# Side-chain choices in a minibinder against a putative amidohydrolase

The starting design was a 94-residue helical minibinder, modelled against a putative amidohydrolase from Actinomycetes (possibly just one domain of it).

Target: MREGARRMLAEALKAEVDAYIAQFADQRDETGGRLVVRNGHHAPRTVLTSASAIEVRAPRVDDKRIDATTGERRRFFSAILPP

Starting binder: SPEEEFLYAAYAVVAQAAGRKASPEELRKFARNFPNLSPSEREKIGEALRDPEILDLAIDLKDRMEARFKARGVSAKERRRFRRRADEFIALAQ

Folding the sequences together gives this model.
Amino acid sequence: MREGARRMLAEALKAEVDAYIAQFADQRDETGGRLVVRNGHHAPRTVLTSASAIEVRAPRVDDKRIDATTGERRRFFSAILPP
Amino acid sequence: SPEEEFLYAAYAVVAQAAGRKASPEELRKFARNFPNLSPSEREKIGEALRDPEILDLAIDLKDRMEARFKARGVSAKERRRFRRRADEFIALAQ
């Protein structure tokens, strides 16, 4: 597993999550707490790149917003990794 | 937009390769301004992309993200626009 590629992929995943959270930073619950926050990392998973298999732990998003139409919690979906 | 999502992730990789962690605002500004980058800015990114490790990852991000966009139902037209922009970014290595 290539350490440099792992670090760069991890940074791309972090950047994606940071952008999602920042987009909704002004959305807060009744106590003033943010509704969309970082919540640790997912379990390690192996990602196959063109050069190697590398292990990453994607950042986890806790999105507490409820879709007013469906009544379901909103979820973050990565554009880089499948669920 | 799909092309801006790619540029966001790809620039984070380039910044990390240079030992920097770009802020969300810096990444967003880059993604929006990419068509208007100066020759100097283009050369700095190109210099980073000439490293085979960085180039390989940028290409891998492109292919990986296209698969995710297709799975999300992003139209073929929007996916073609994304690929054009991604190819322009990768071509900075030349």

Binder helices 1 and 2 and the beginning of helix 4 lay along the target helix spanning G4 to A19. Further along, helix 4 met the target's strand and loop at L48 and T49, and its loop from F77 to P82. All structures and outcomes here came from computation and remain untested by experiment.

Each mutant was built on and compared with the best design so far, called the reference.

## Along the target helix and across to the strand

The first mutant was A9H+I54V. Binder A9 in helix 1 had grazed target A12 and I80, while I54 in helix 4 rested on target M8. Computed binding went down. The mutant could not be placed reliably, and neither substitution can be blamed alone.

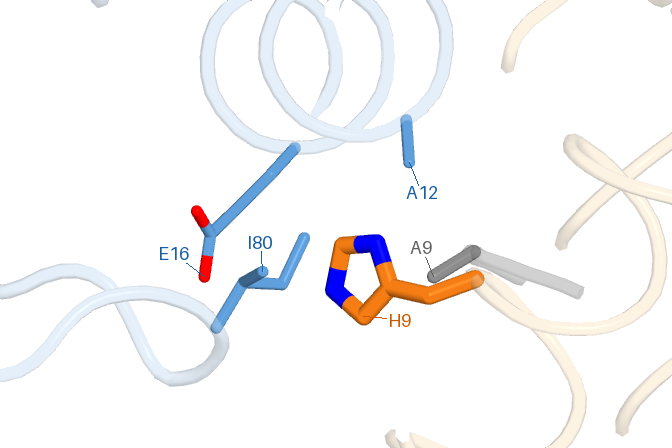
A9H near target A12, E16 and I80, with the old side chain gray, the new one orange and target residues blue. These views use one predicted model apiece and draw its polar contacts as dashes; some don't hold up in repeat predictions, and the text doesn't count them.

Y8A removed a helix 1 ring that lay against target A15 and A19. Predicted binding improved, and this became the reference. The alanine only brushed A15, but binder K21 gained packing on target E11, and binder L61 on target A12. Losing the ring may have let the binder settle closer.

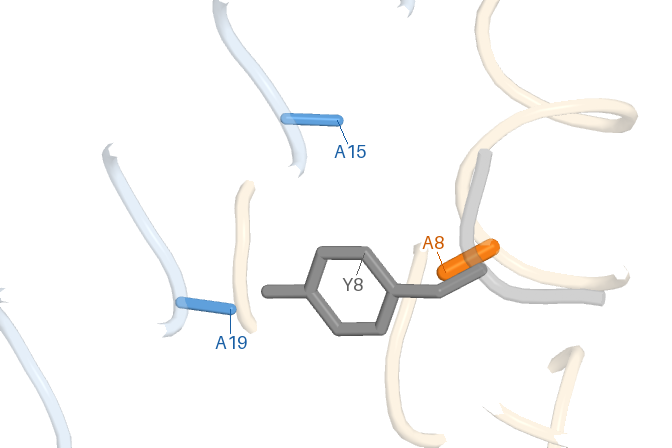
Y8A beside target A15 and A19.

R64H replaced the helix 4 arginine that hydrogen-bonded to the backbone of target L48. Computed binding fell sharply, leaving no dependable pose. Histidine was probably too short to preserve that bond.

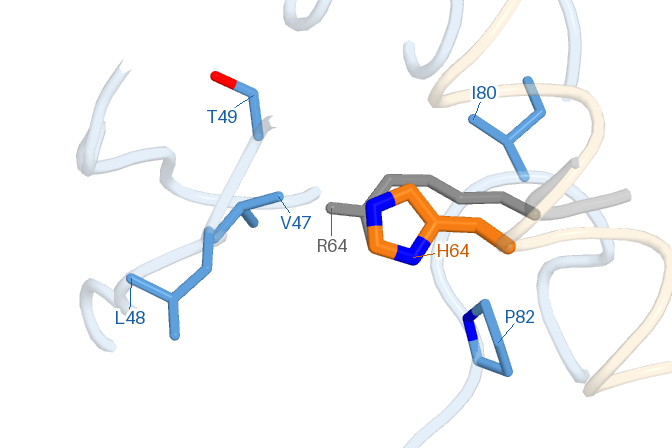
R64H with target V47, L48, T49, I80 and P82.

In E5F+P24I, the original helix 1 glutamate sat near the like-charged target E16, and the helix 2 proline touched target D18. The pair was expected to be a much weaker binder, and its placement was uncertain. Any relief of repulsion was perhaps outweighed by the added bulk or the lost proline.

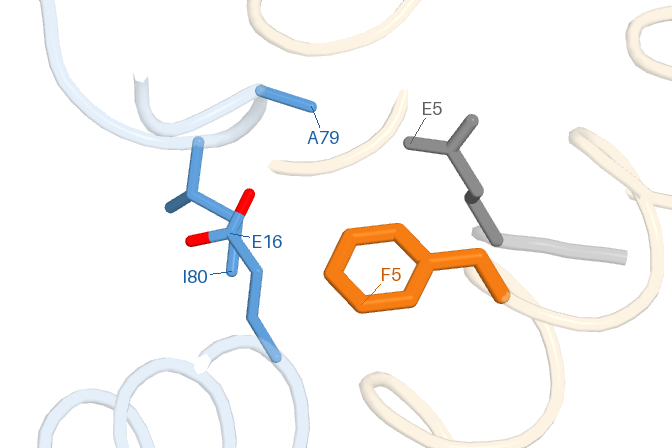
E5F near target E16, A79 and I80.

R28V+R64L exchanged two arginines, one in helix 2 just reaching target A22, the other bonding to the target L48 backbone. Predicted binding was greatly reduced, with no clear docking arrangement. Leucine's side chain cannot hydrogen-bond, a plausible cost, though R28V may have contributed.

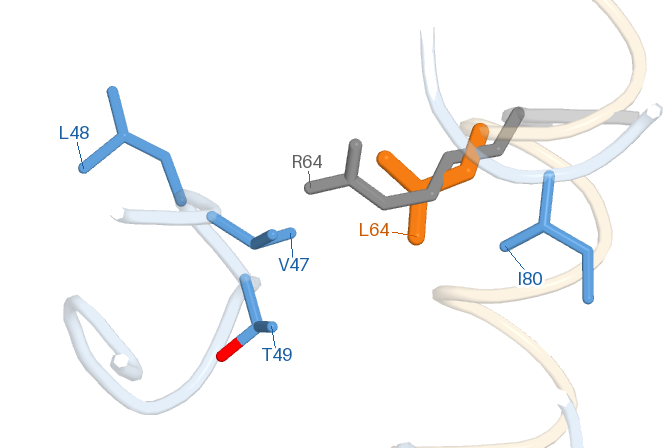
R64L with target V47, L48, T49 and I80.

L27M+D60N altered a helix 2 contact with target A15 and a helix 4 contact with target T49. Computed binding dropped steeply. No trustworthy pose emerged to distinguish the effect of a more flexible side chain from that of a lost charge.

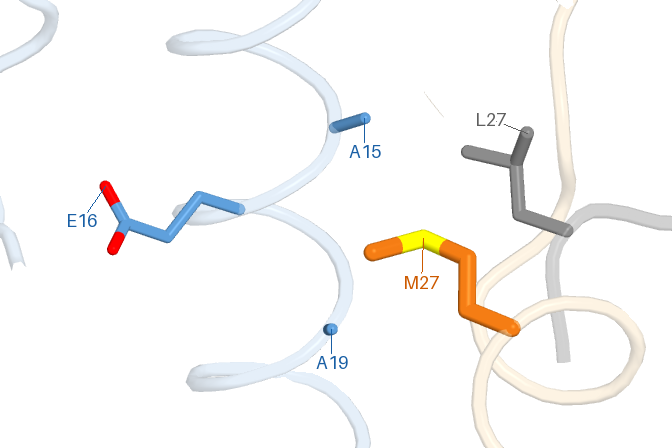
L27M beside target A15, E16 and A19.

## Packing around target M8, A12 and I80

L61I reshaped a helix 4 side chain lying on target A12 and I80. Computed binding went up, and the substitution was kept. I61 retained only the I80 contact, while binder R64 gained packing on I80 and binder R68 a hydrogen bond to the target L81 backbone. The benefit may have come through these neighbours.

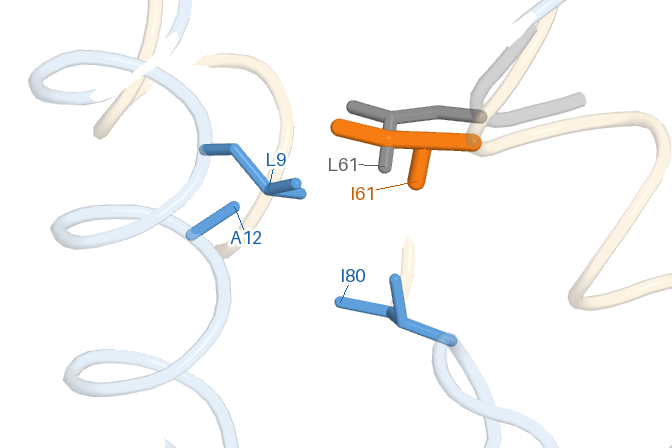
L61I among target L9, A12 and I80.

E53D+L57I came next, early in helix 4. Binder E53 had bonded to the target A5 backbone and touched M8, while binder L57 covered target M8 and L9. Predicted binding was reduced. D53 lost the bond and scarcely reached M8, I57 traded L9 for A5, and binder R68 lost its bond to target L81. These conservative swaps apparently disturbed the fit along the helix.

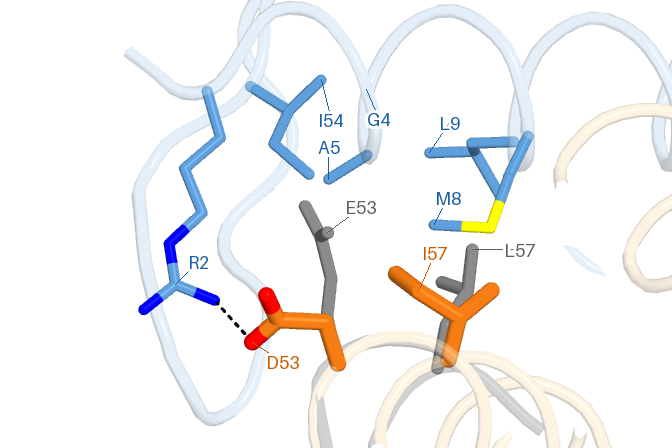
E53D+L57I with target R2, G4, A5, M8 and L9.

A12Y enlarged a binder helix 1 alanine that sat against target E11. This mutant was expected to bind far more weakly and had no reliable pose. There was probably too little room for a ring between the helices.

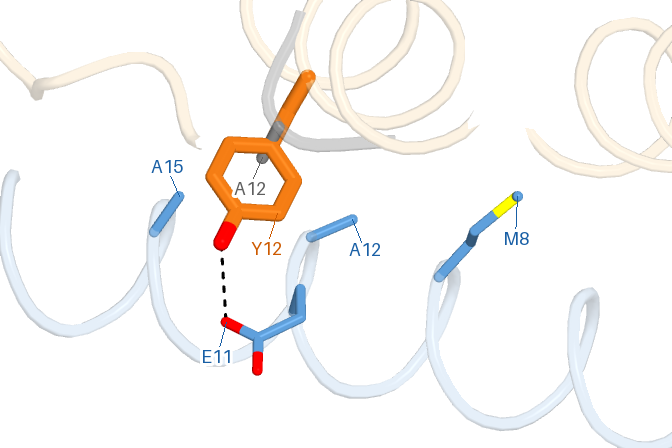
Binder A12Y facing target M8, E11, A12 and A15.

## The ends of the target helix and the S50 loop

In A8R+D56A, binder A8 had only skimmed target A15, and D56 in helix 4 had no consistent partner. Predicted binding improved, so both substitutions were carried forward. R8 reached target A19, and A56 lightly touched target S50. Either could have helped, and a more positive binder may suit a target helix carrying E11, E16 and D18.

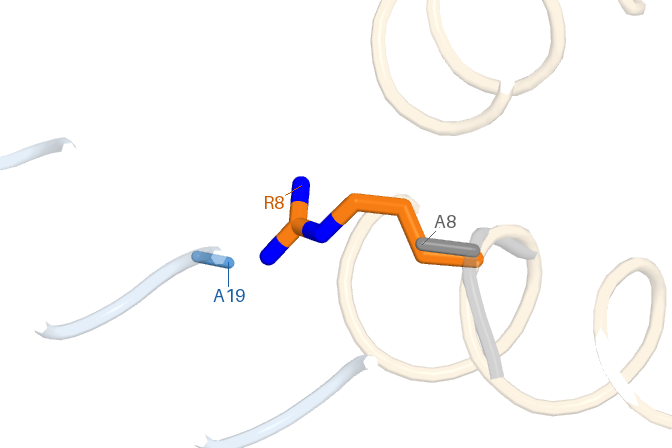
A8R beside target A19.

E53N+A56S changed the glutamate then resting on target M1, A5 and M8, plus the alanine near target S50. Computed binding went down a long way. N53 held only M1, and S56 made glancing contact with target S50 and A51. As with aspartate, a shorter residue at 53 seemed to lack reach, although the serine's share was unresolved.

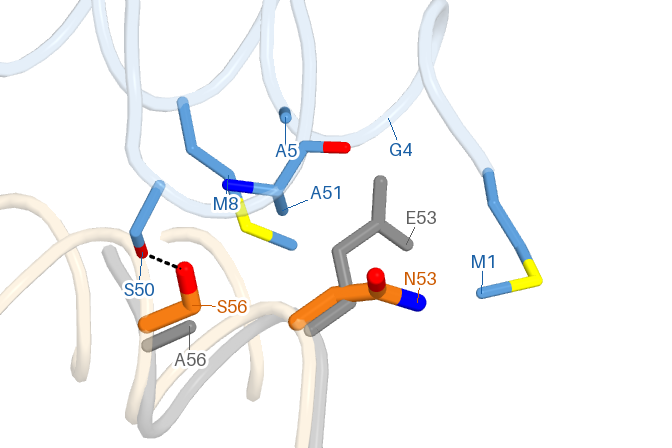
E53N+A56S with target M1, G4, A5, M8, S50 and A51.

P24R+A56S paired the same serine near target S50 with replacement of the proline on target D18. A much weaker binder was predicted, with no settled placement. The chance to pair arginine with aspartate evidently did not suffice, but either substitution could have caused the loss.

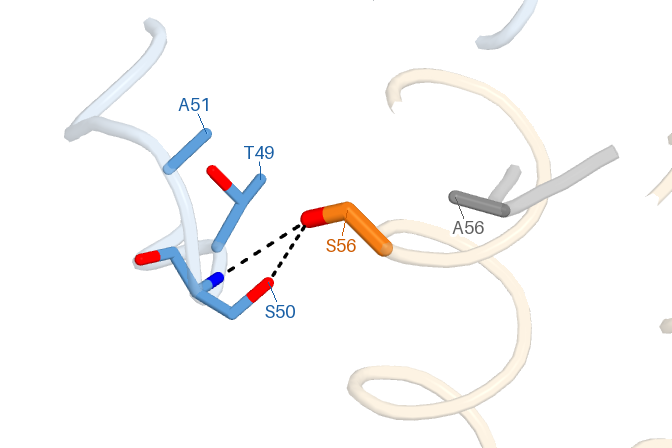
A56S near target T49, S50 and A51.

I54F+D60N changed binder I54, on target M8, and binder D60, which now touched target T49 and hydrogen-bonded to both the backbone and side chain of S50. Predicted binding was heavily reduced, and the pose was uncertain. Asparagine may accept those bonds less well, or phenylalanine may crowd M8.

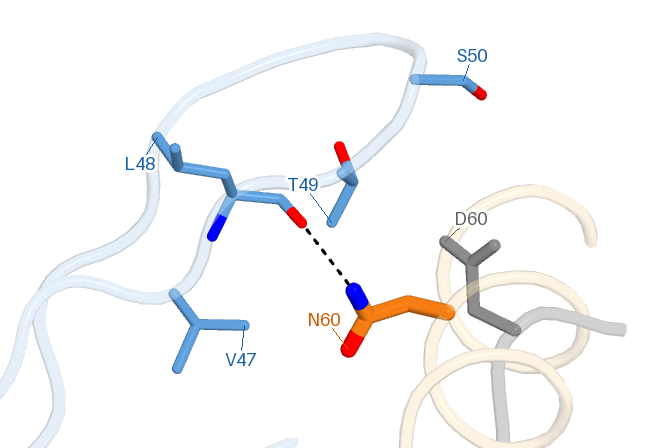
D60N with target V47, L48, T49 and S50.

Q16A trimmed a helix 1 residue spanning target R7, M8 and E11. Predicted binding was essentially unchanged, and the reference kept glutamine. Alanine still touched M8 and E11, though the R7 contact and binder K21's salt bridge to E11 disappeared, suggesting that neither was essential.

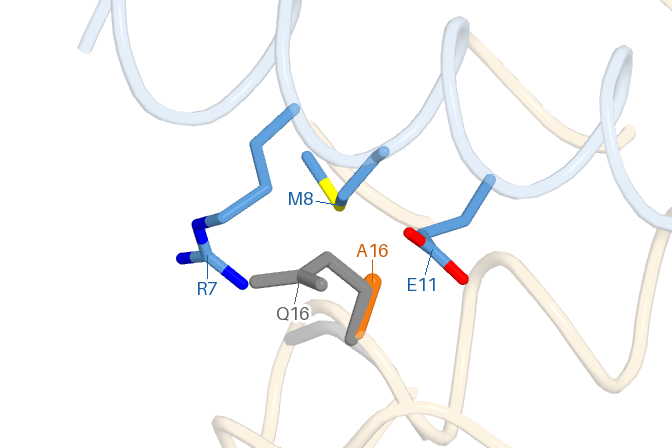
Q16A against target R7, M8 and E11.

## The patch between target V47 and L81

R64W+R72M replaced two helix 4 arginines. R64 had bonded to the target L48 backbone and touched I80, while R72 bonded to the target F77 and S78 backbones and touched A79. Computed binding rose, making this the reference. W64 lay against target L9, V47, T49, I80 and L81, binder R68 gained packing on L81, and M72 hardly reached F77 and S78. The broad ring plausibly repaid the lost bonds by covering a nonpolar patch that histidine or leucine could not span, but it was never tested without R72M.

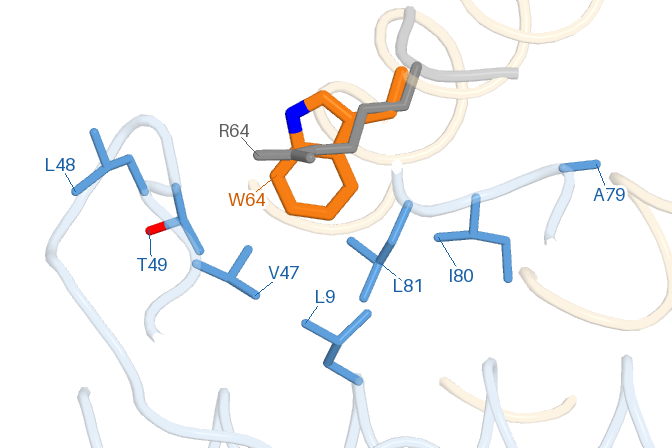
R64W among target L9, V47, L48, T49, A79, I80 and L81.

## Back along the target helix

R8V shortened the binder arginine that leaned on target A19. The mutant was expected to be a weaker binder. Valine touched target A15 instead, suggesting that arginine's reach or charge was useful here.

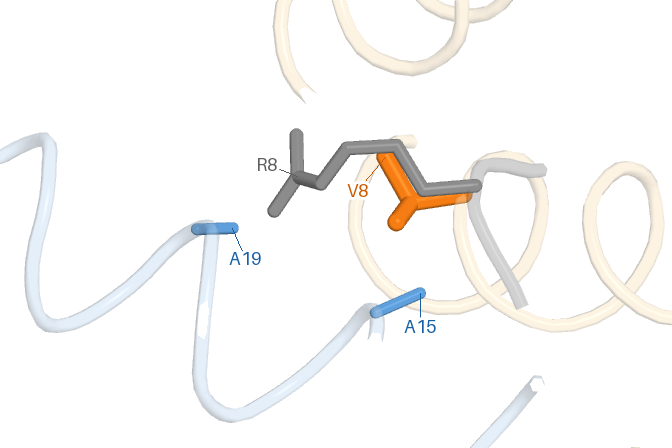
R8V beside target A15 and A19.

K21Y replaced the binder loop lysine that packed against target E11 and formed a salt bridge with it. Computed binding plunged, and no convincing pose remained. Because Q16A had lost that bridge at little cost, poor accommodation of the ring may have mattered more than charge.

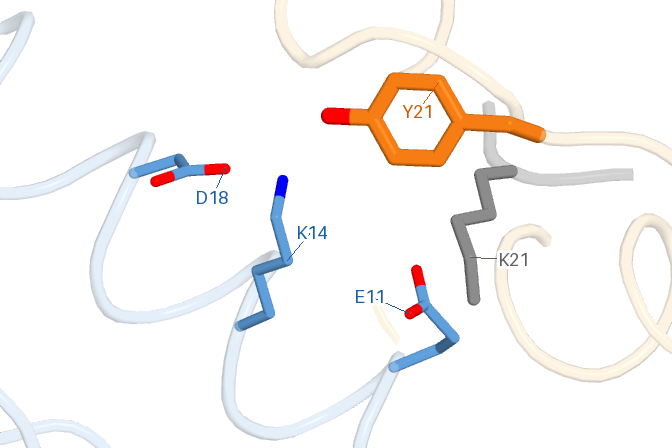
K21Y laid onto the earlier design's pose, with target E11, K14 and D18.

P24G+L57K changed the proline on target D18 and the leucine on target M8 and L9. Predicted binding was greatly reduced, without a well-defined complex. Glycine could loosen the start of helix 2, and lysine would bring a charge into nonpolar packing, so either might have been responsible.

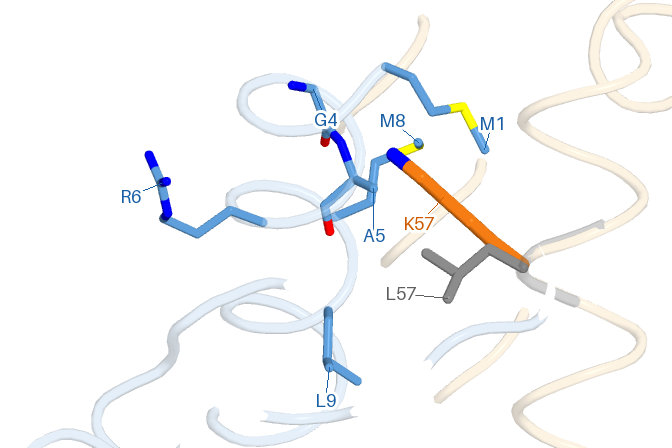
L57K laid onto the earlier design's pose, with target M1, G4, A5, R6, M8 and L9.

## The whole interface

The best design differed from the start by Y8R+D56A+L61I+R64W+R72M. It had a confidently modelled interface and was expected to be a much stronger binder.

Final binder: SPEEEFLRAAYAVVAQAAGRKASPEELRKFARNFPNLSPSEREKIGEALRDPEILALAIDIKDWMEARFKAMGVSAKERRRFRRRADEFIALAQ

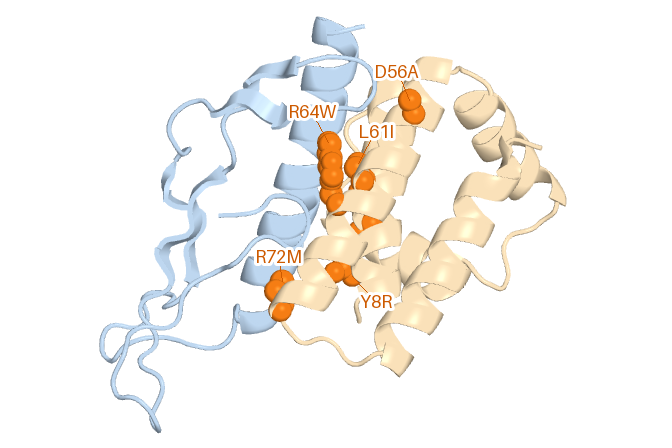
The final complex, with the target pale blue, the binder pale orange and side chains that differ from the start as orange spheres.

The predictions favored nonpolar cover for target M8 and L9 from binder V13, I54 and L57, and a broad aromatic at 64, tested only alongside M72, reaching target V47, I80 and L81. Isoleucine was preferred to leucine at 61, though it was not among the final contacts. Binder M65, R68 and F69 held the target loop around A79 but were never varied.

Around that packing, the favored design kept a long acidic residue at binder position 53 for the target A5 backbone, aspartate at 60 for target S50, arginine at 8 by target A19, lysine at 21 by target E11 and proline at 24 by target D18. Position 16 tolerated alanine.

The predictions argued against tyrosine at binder positions 8, 12 and 21, valine in place of R8, and histidine at 64. With less certainty, because these substitutions came in pairs, they also disfavored shortening E53, neutralizing D60, replacing P24, or placing serine at 56 or lysine at 57.